Mutations in a minibinder designed against a Carboxylicivirga sigma factor

The target was an RNA polymerase sigma factor from Carboxylicivirga, possibly a single domain of the protein. Sigma factors direct bacterial RNA polymerase to promoters.

Target sequence: MKKTTEEILILKSKAGNARAYGQLVERYSQFCFSIVFRLMHVRVDAEDVVQEAFISAWNKLKKFDPKKGKFSTWLYAIATRLAIDTIRKRKVLLSLSEKEMELQYTDPYAKLENEENEKLLMFAMHRLTELQKLVFVLREIEEMSVDEVVAISELTPKQIKDNLYVARKQVKQLLMKHVI

Starting binder, 93 residues: MTVEELNEKLKKENAEALAEHFIGLSGLSGDILEDVYNFVLAVLREEDDENKAWSRIGAFAGQYLDEESLFAFKTNFRVLFKDREKKVKEAAQ

The predicted pose of the binder on its target:
Amino acid sequence: MKKTTEEILILKSKAGNARAYGQLVERYSQFCFSIVFRLMHVRVDAEDVVQEAFISAWNKLKKFDPKKGKFSTWLYAIATRLAIDTIRKRKVLLSLSEKEMELQYTDPYAKLENEENEKLLMFAMHRLTELQKLVFVLREIEEMSVDEVVAISELTPKQIKDNLYVARKQVKQLLMKHVI
Amino acid sequence: MTVEELNEKLKKENAEALAEHFIGLSGLSGDILEDVYNFVLAVLREEDDENKAWSRIGAFAGQYLDEESLFAFKTNFRVLFKDREKKVKEAAQ
């Protein structure tokens, strides 16, 4: 019987093997961070959300069914929900306290060759709603299928299409304003 | 098994898992595995606070791991630390 390395790690992790789970963390932590950071724009918050997502996934791992979907898709659903919930709570708290948040437009773990393009894109995305940004990141940047985005976001295909249309238009307009 | 015995058992299991994870990430010789295990276990025994424990373990690990590996190692450390806290709390109830 041939199983992939990932399938073996998932089986061992479901059985409580913390060493196997550490390898899943190694495999997915950077990509998970990339997604979350593009939503949150604050390194410390994105790191906390990613860590919380892996903790939550570990506690829920017995409920994960590999026949129904990829572990990565399931993990990203957990992480993006935590990110959006955190963003929404922070907006309420900031309005009550009149505090401001310093946003970061460069992924601290990204390769340097596209840093200026990434910064401009992240700046353009900042003006999007949480759902517009989520759909844009998953569909346009990460090139996930509609089915994967449905599984991650719980949006309908129509909601994904509508949010993506608006997101693309707004990002294009902001990039056109900053072209030199 | 007492709550204290469970806590000690989990510290040992976590130290073993973290030492193996560190060796895998760092690429250092497995010959030092027991030394890393004993160090991590000593920290877990001495520090009840997650952040204080990480301050010591992370300072050690950061000498050998790049930023990407250290982030993954820290994530695993936090998972295991919180898992132990949860199990010990549940056993005390």

The site was mostly helical, formed chiefly by target residues from Ala18 to Phe33 and from Arg43 to Asn59, with Tyr109 contributed by a loop. The starting binder met it with helices 1 and 4. All structures and binding effects described here were computed, not measured. Each mutant was made from, and compared with, the best binder so far, termed the baseline.

(1) Mutant Phe71Asp/Leu80Gln; predicted target binding greatly diminished. On binder helix 4, Phe71 had rested against target Ser29, Phe33, Glu47 and Val50, and Leu80 against target Ala18. The mutant yielded no reliable model of the complex. A carboxylate would plausibly be unwelcome beside Glu47 and two nonpolar side chains, although either mutation could have caused the loss.

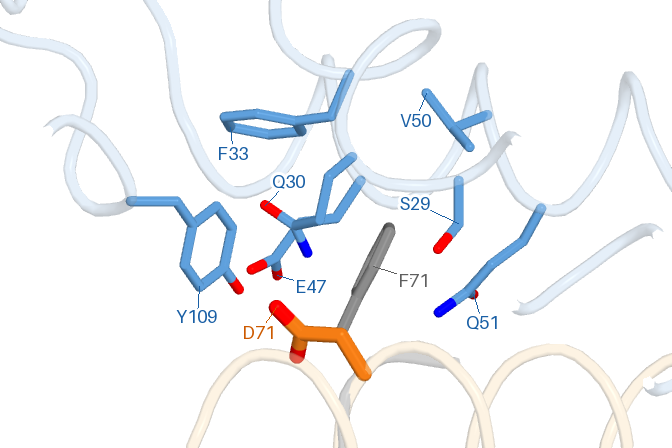
Phe71Asp overlaid on the baseline pose near target Ser29, Phe33, Glu47 and Val50, with the old side chain gray, the new one orange and target residues blue. Only one of the repeated predictions is pictured each time, with dashes for its possible hydrogen bonds; the text goes by what most predictions agree on, which may be fewer bonds.

(2) For Ala72Glu/Val79Lys, predicted binding to the target was far lower. Binder Ala72 had only grazed target Val25, Glu26 and Ser29, whereas Val79 had sat in a hydrophobic patch of target Tyr21, Phe54, Ile55 and Trp58. The mutant could not be placed with confidence. Burying a lysine in that patch, or bringing a glutamate close to Glu26, could each have been costly.

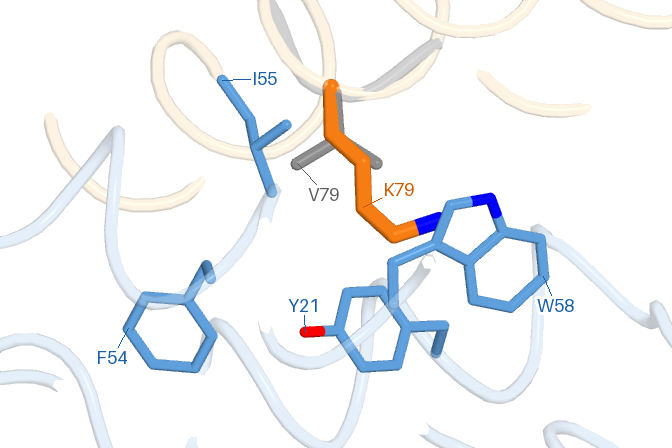
Val79Lys overlaid on the baseline pose among target Tyr21, Phe54, Ile55 and Trp58.

(3) The computed effect of Glu20Tyr/Phe71Ser on binding was strongly unfavorable. The mutations removed the charge with which Glu20, on binder helix 1, had formed a salt bridge to target Arg19, together with the ring at position 71. No dependable arrangement emerged. Serine was probably too small and polar to cover the surface around target Phe33 and Val50, but its effect was not isolated.

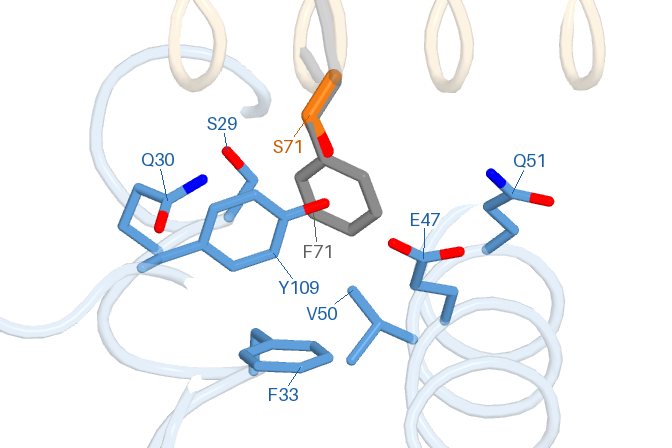
Phe71Ser overlaid on the baseline pose near target Ser29, Phe33, Glu47 and Val50.

(4) Should the binder carry Leu80Lys, its affinity for the target was expected to fall sharply. This mutation alone left the binding mode unresolved. Binder Leu80 had leaned on target Ala18, whose methyl group offers nothing to a charge. So modest a contact did not readily explain so large a loss, and the leucine may also have supported the binder's own fold.

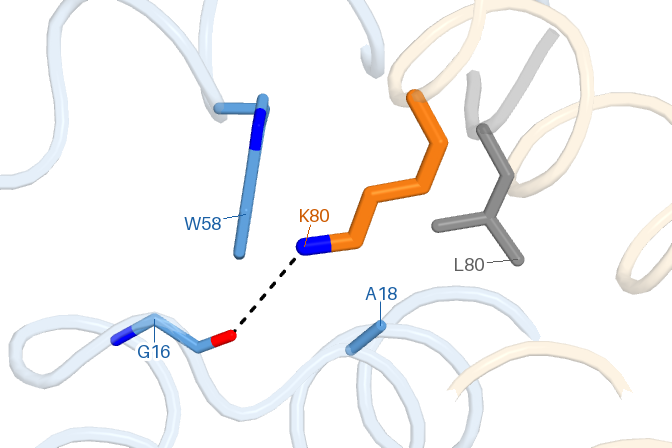
Leu80Lys with target Gly16, Ala18 and Trp58.

(5) Mutant Phe71His/Leu80Met; modelled target binding greatly diminished. Histidine retained a ring at the position facing target Phe33 and Val50, and methionine retained nonpolar character at the one facing target Ala18, yet no credible complex was obtained. The smaller, more polar ring or the more flexible chain may have fitted poorly.

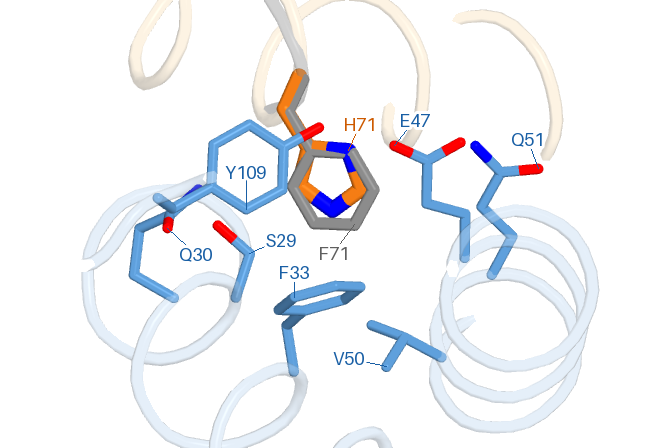
Phe71His overlaid on the baseline pose near target Ser29, Phe33, Glu47 and Val50.

(6) For Lys74Phe, computed binding to the target was much lower. Lys74, on binder helix 4, had made only marginal contact with target Gln51, and the mutant had no well-defined placement. The contacts did not explain the result, though a rigid, hydrophobic ring may have suited this polar spot less than a flexible lysine.

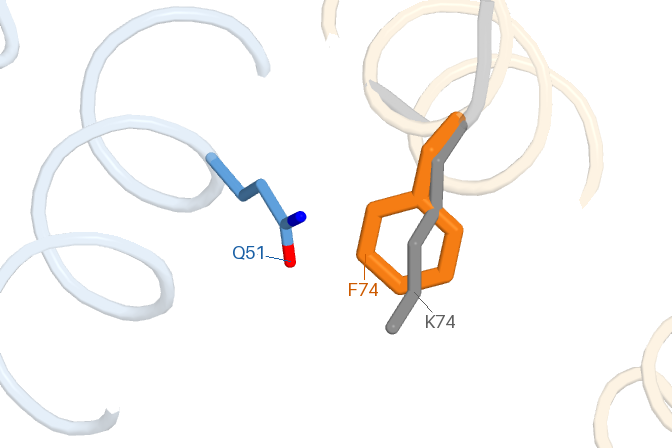
Lys74Phe overlaid on the baseline pose beside target Gln51.

(7) The predicted effect of Glu16Asp/Thr75Asn on binding was strongly unfavorable. Binder Glu16 had formed a salt bridge with target Arg19, and Thr75 had fitted against target Val25, Gln51 and Phe54. The mutant's position on the target was uncertain. Aspartate shortened the reach of the charge, while asparagine exchanged a compact, methyl-bearing side chain for a polar amide; either might have weakened the fit.

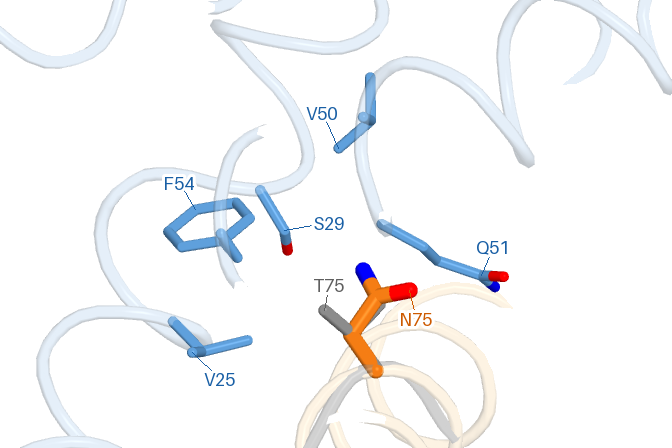
Thr75Asn overlaid on the baseline pose near target Val25, Gln51 and Phe54.

(8) Should the binder carry His21Phe/Glu67Ser, its affinity was expected to drop steeply. His21, on helix 1, had just brushed target Gly22 and Glu26, and Glu67, on helix 4, had scarcely reached target Tyr109. No trustworthy complex was modelled, and these faint contacts did not account for the loss.

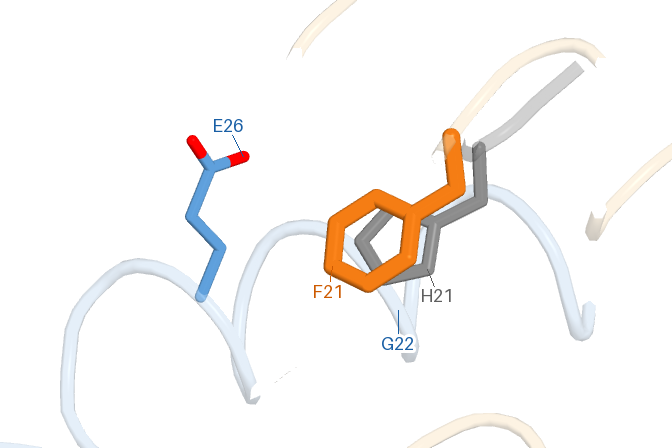
His21Phe with target Gly22 and Glu26.

(9) Mutant Leu25Met/Phe71Ile; predicted target binding greatly diminished. Binder Leu25 had lain against target Glu26, and Phe71 had spanned the surface from target Phe33 to Val50. Both replacements were hydrophobic, but the mutant could not be positioned reliably. The failure of aspartate, serine, histidine and isoleucine at position 71 suggested a need for a broad, nonpolar ring, although each had been accompanied by another mutation.

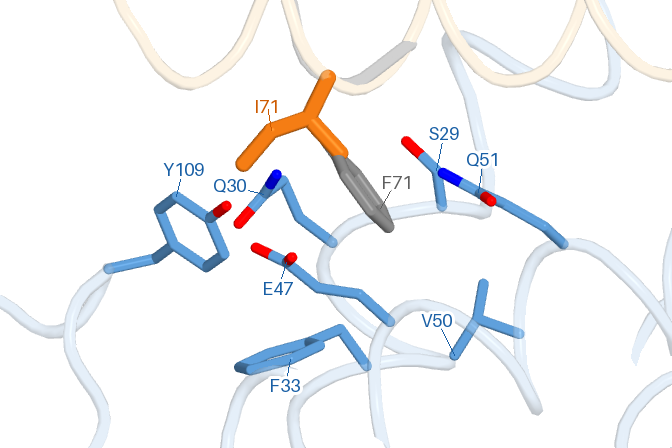
Phe71Ile overlaid on the baseline pose near target Ser29, Phe33, Glu47 and Val50.

(10) For Gly24Arg/Glu68Pro, predicted binding to the target was far higher. Gly24, on binder helix 1, had made no consistent contact, whereas arginine lay against target Gln23 and formed a salt bridge with target Glu26. On helix 4, Pro68 kept the contact that glutamate had made with target Gln30 and added one with Tyr109. The new charge pair and the packing of proline on an aromatic ring were both plausible contributors. This mutant became the baseline.

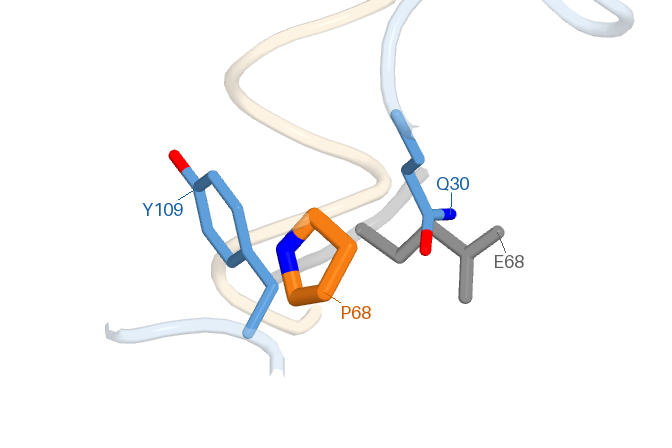
Glu68Pro with target Gln30 and Tyr109.

(11) The modelled effect of Arg24Lys on binding was unfavorable. Lysine preserved the salt bridge and packed against target Glu26, but it lost the contact with target Gln23, and binder Leu25 no longer rested on Glu26. Positive charge alone was evidently insufficient, and the broader end group of arginine may have packed better. Arg24 was retained.

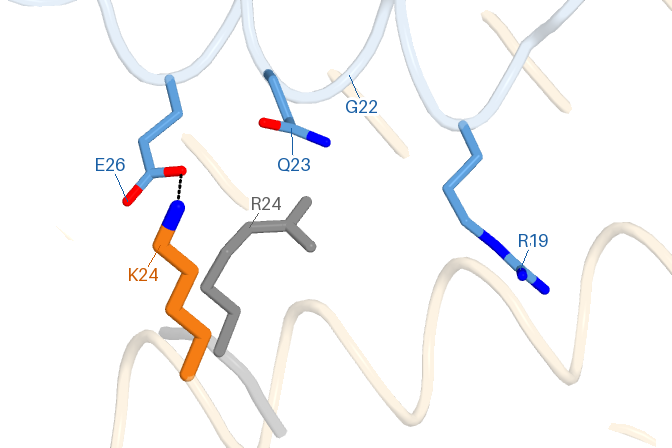
Arg24Lys with target Arg19, Gly22, Gln23 and Glu26.

(12) Should the binder carry Ala17Phe/Lys86Arg, its affinity was expected to rise. Ala17, on helix 1, had barely reached target Arg19, while phenylalanine covered both Arg19 and Gly22. On helix 4, Arg86 turned a marginal contact with target Asn59 into a hydrogen bond. Binder Asn76 also gained packing on target Gly22 and Val25 and a hydrogen bond to the Gly22 backbone, although Glu20 ceased to pack on target Arg19, and Leu80 on target Ala18. The ring may have filled space left by alanine, but the two mutations were not separated. Both were carried forward.

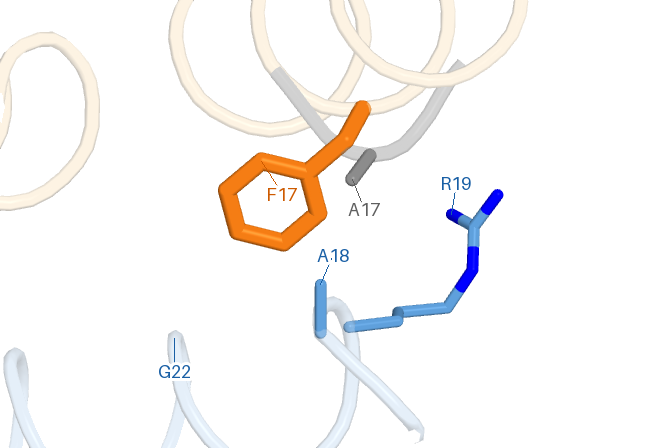
Ala17Phe with target Ala18, Arg19 and Gly22.

(13) Mutant Glu20Ser/Arg24Phe; predicted target binding approximately preserved. The salt bridges from these binder positions to target Arg19 and Glu26 were both lost. Ser20 made no persistent contact, Phe24 lay against Glu26, and binder Phe17 drew away from target Gly22. Packing by a large side chain at position 24 may have offset the missing charge pairs, neither of which appeared essential here. The baseline was unchanged.

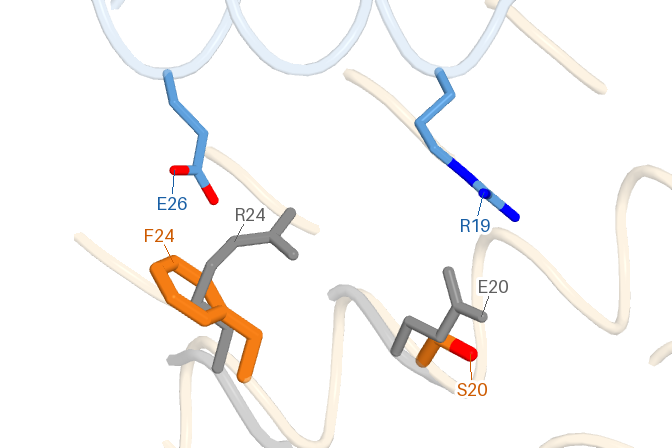
Arg24Phe and Glu20Ser with target Arg19 and Glu26.

(14) For Pro68Ser, computed binding to the target was lower. Serine stayed against target Gln30 and gained a hydrogen bond to it, but lost the packing on target Tyr109. Contact with that aromatic ring therefore seemed to be worth more than the added polar bond. Pro68 was kept.

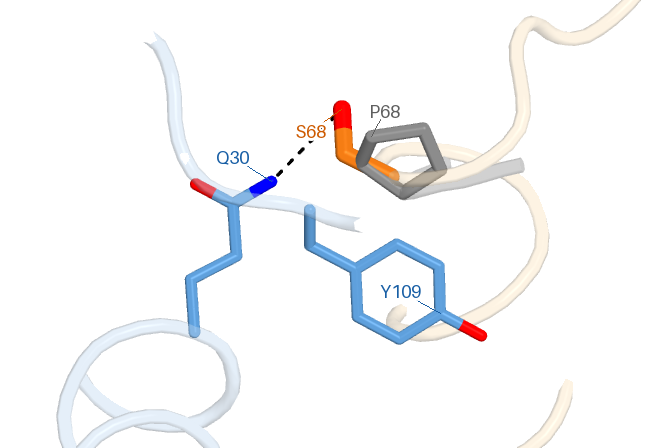
Pro68Ser with target Gln30 and Tyr109.

(15) The predicted effect of Asn76Tyr on binding was favorable. Asn76, on binder helix 4, had touched target Gly22 and Val25 and hydrogen-bonded to the Gly22 backbone. Tyrosine instead bonded to the backbone of target Ala18 and packed on Ala18 and Gly22. Binder His21 took over the bond to Gly22 and packed against it, while Phe17 shifted from Gly22 to Ala18. These small target residues probably left room for a flat ring to approach the helix and place its hydroxyl at the backbone. The mutant became the baseline.

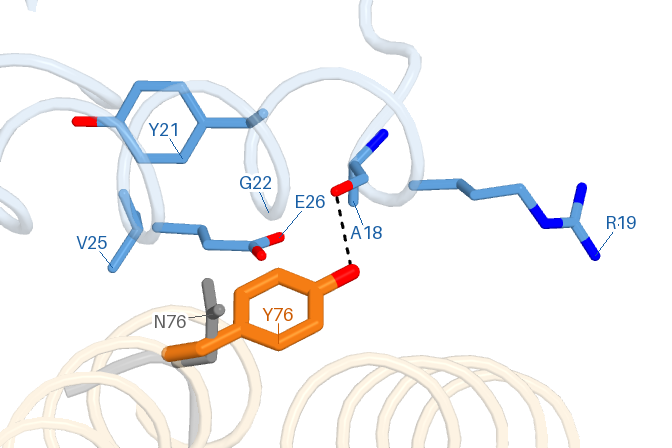
Asn76Tyr with target Ala18, Gly22 and Val25.

(16) Should the binder carry Pro68Glu/Arg86Leu, its affinity was expected to hold roughly steady. Glutamate now packed on both target Gln30 and Tyr109, as proline had, suggesting that the contact mattered more than proline itself. Binder Arg86 had already lost its hydrogen bond in this baseline and, like the leucine that replaced it, only skimmed target Asn59. Neither mutation was adopted.

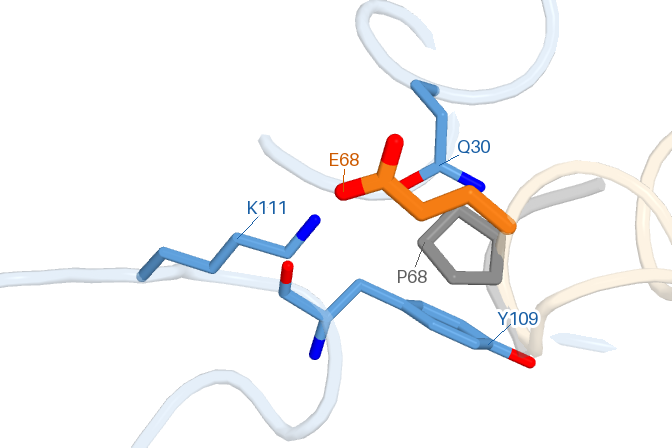
Pro68Glu with target Gln30, Tyr109 and Lys111.

(17) Mutant Glu20Ala/Tyr76Gln; modelled target binding greatly diminished. Ala20 could not form the salt bridge to target Arg19, and that from binder Glu16 also disappeared. Gln76 still touched target Gly22 but lost both the packing and the backbone bond at Ala18, while binder His21 lost its hold on Gly22. Because removal of Glu20 had been tolerated in mutant 13, loss of the tyrosine was the likelier cause, though this was not isolated.

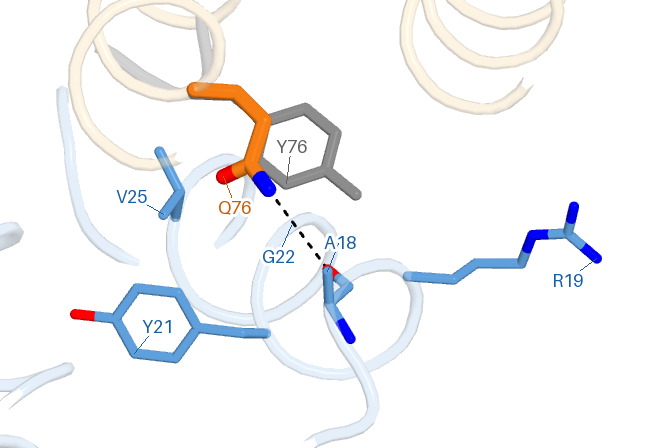
Tyr76Gln with target Ala18, Arg19 and Gly22.

The best design overall was mutant 15, which carried Ala17Phe/Gly24Arg/Glu68Pro/Asn76Tyr/Lys86Arg. It was predicted to bind far better than the starting binder, and its interface was modelled with confidence.

Final binder: MTVEELNEKLKKENAEFLAEHFIRLSGLSGDILEDVYNFVLAVLREEDDENKAWSRIGAFAGQYLDEPSLFAFKTYFRVLFKDRERKVKEAAQ

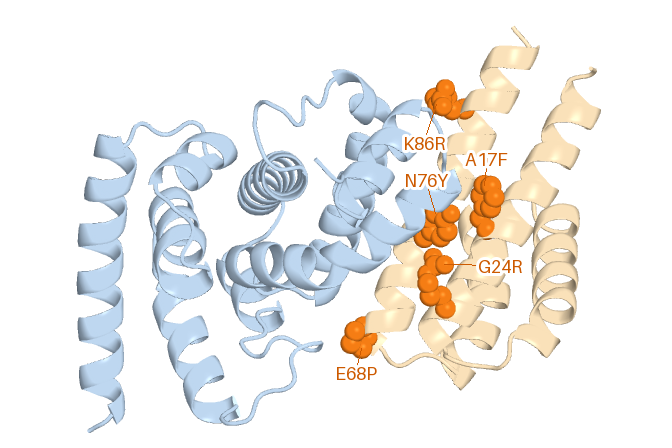
The final complex, with the target pale blue, the binder pale orange and side chains differing from the start as orange spheres.

Overall, the predictions favored a binder that kept a closely fitted core on helix 4: a broad nonpolar ring at position 71 against target Phe33 and Val50, compact threonine at 75 against target Val25 and Phe54, and valine at 79 among target Tyr21, Phe54, Ile55 and Trp58. These assignments rested on contacts and double mutants. Single mutations supported tyrosine at 76, reaching the target Ala18 backbone, and the retention of Lys74 and Leu80. Around this core, binder Glu67 paired with target Arg43, Arg78 paired with target Asp48 and Glu52, and Asp83 hydrogen-bonded to target Trp58, although none of these residues was varied alone.

On helix 1, the predictions favored a ring at position 17 over target Ala18 and Arg19, histidine at 21 by the target Gly22 backbone, and a large side chain at 24 against target Glu26, with arginine preferred to lysine. Binder Glu16 and Glu20 complemented target Arg19, but Glu20 appeared replaceable in at least one context, as did Arg86 on helix 4. Position 68 was best served by a residue able to reach target Tyr109. The changes to avoid, according to the predictions, were charged or more polar residues in the core, lysine at 80, phenylalanine at 74, and small side chains that gave up packing on Tyr109.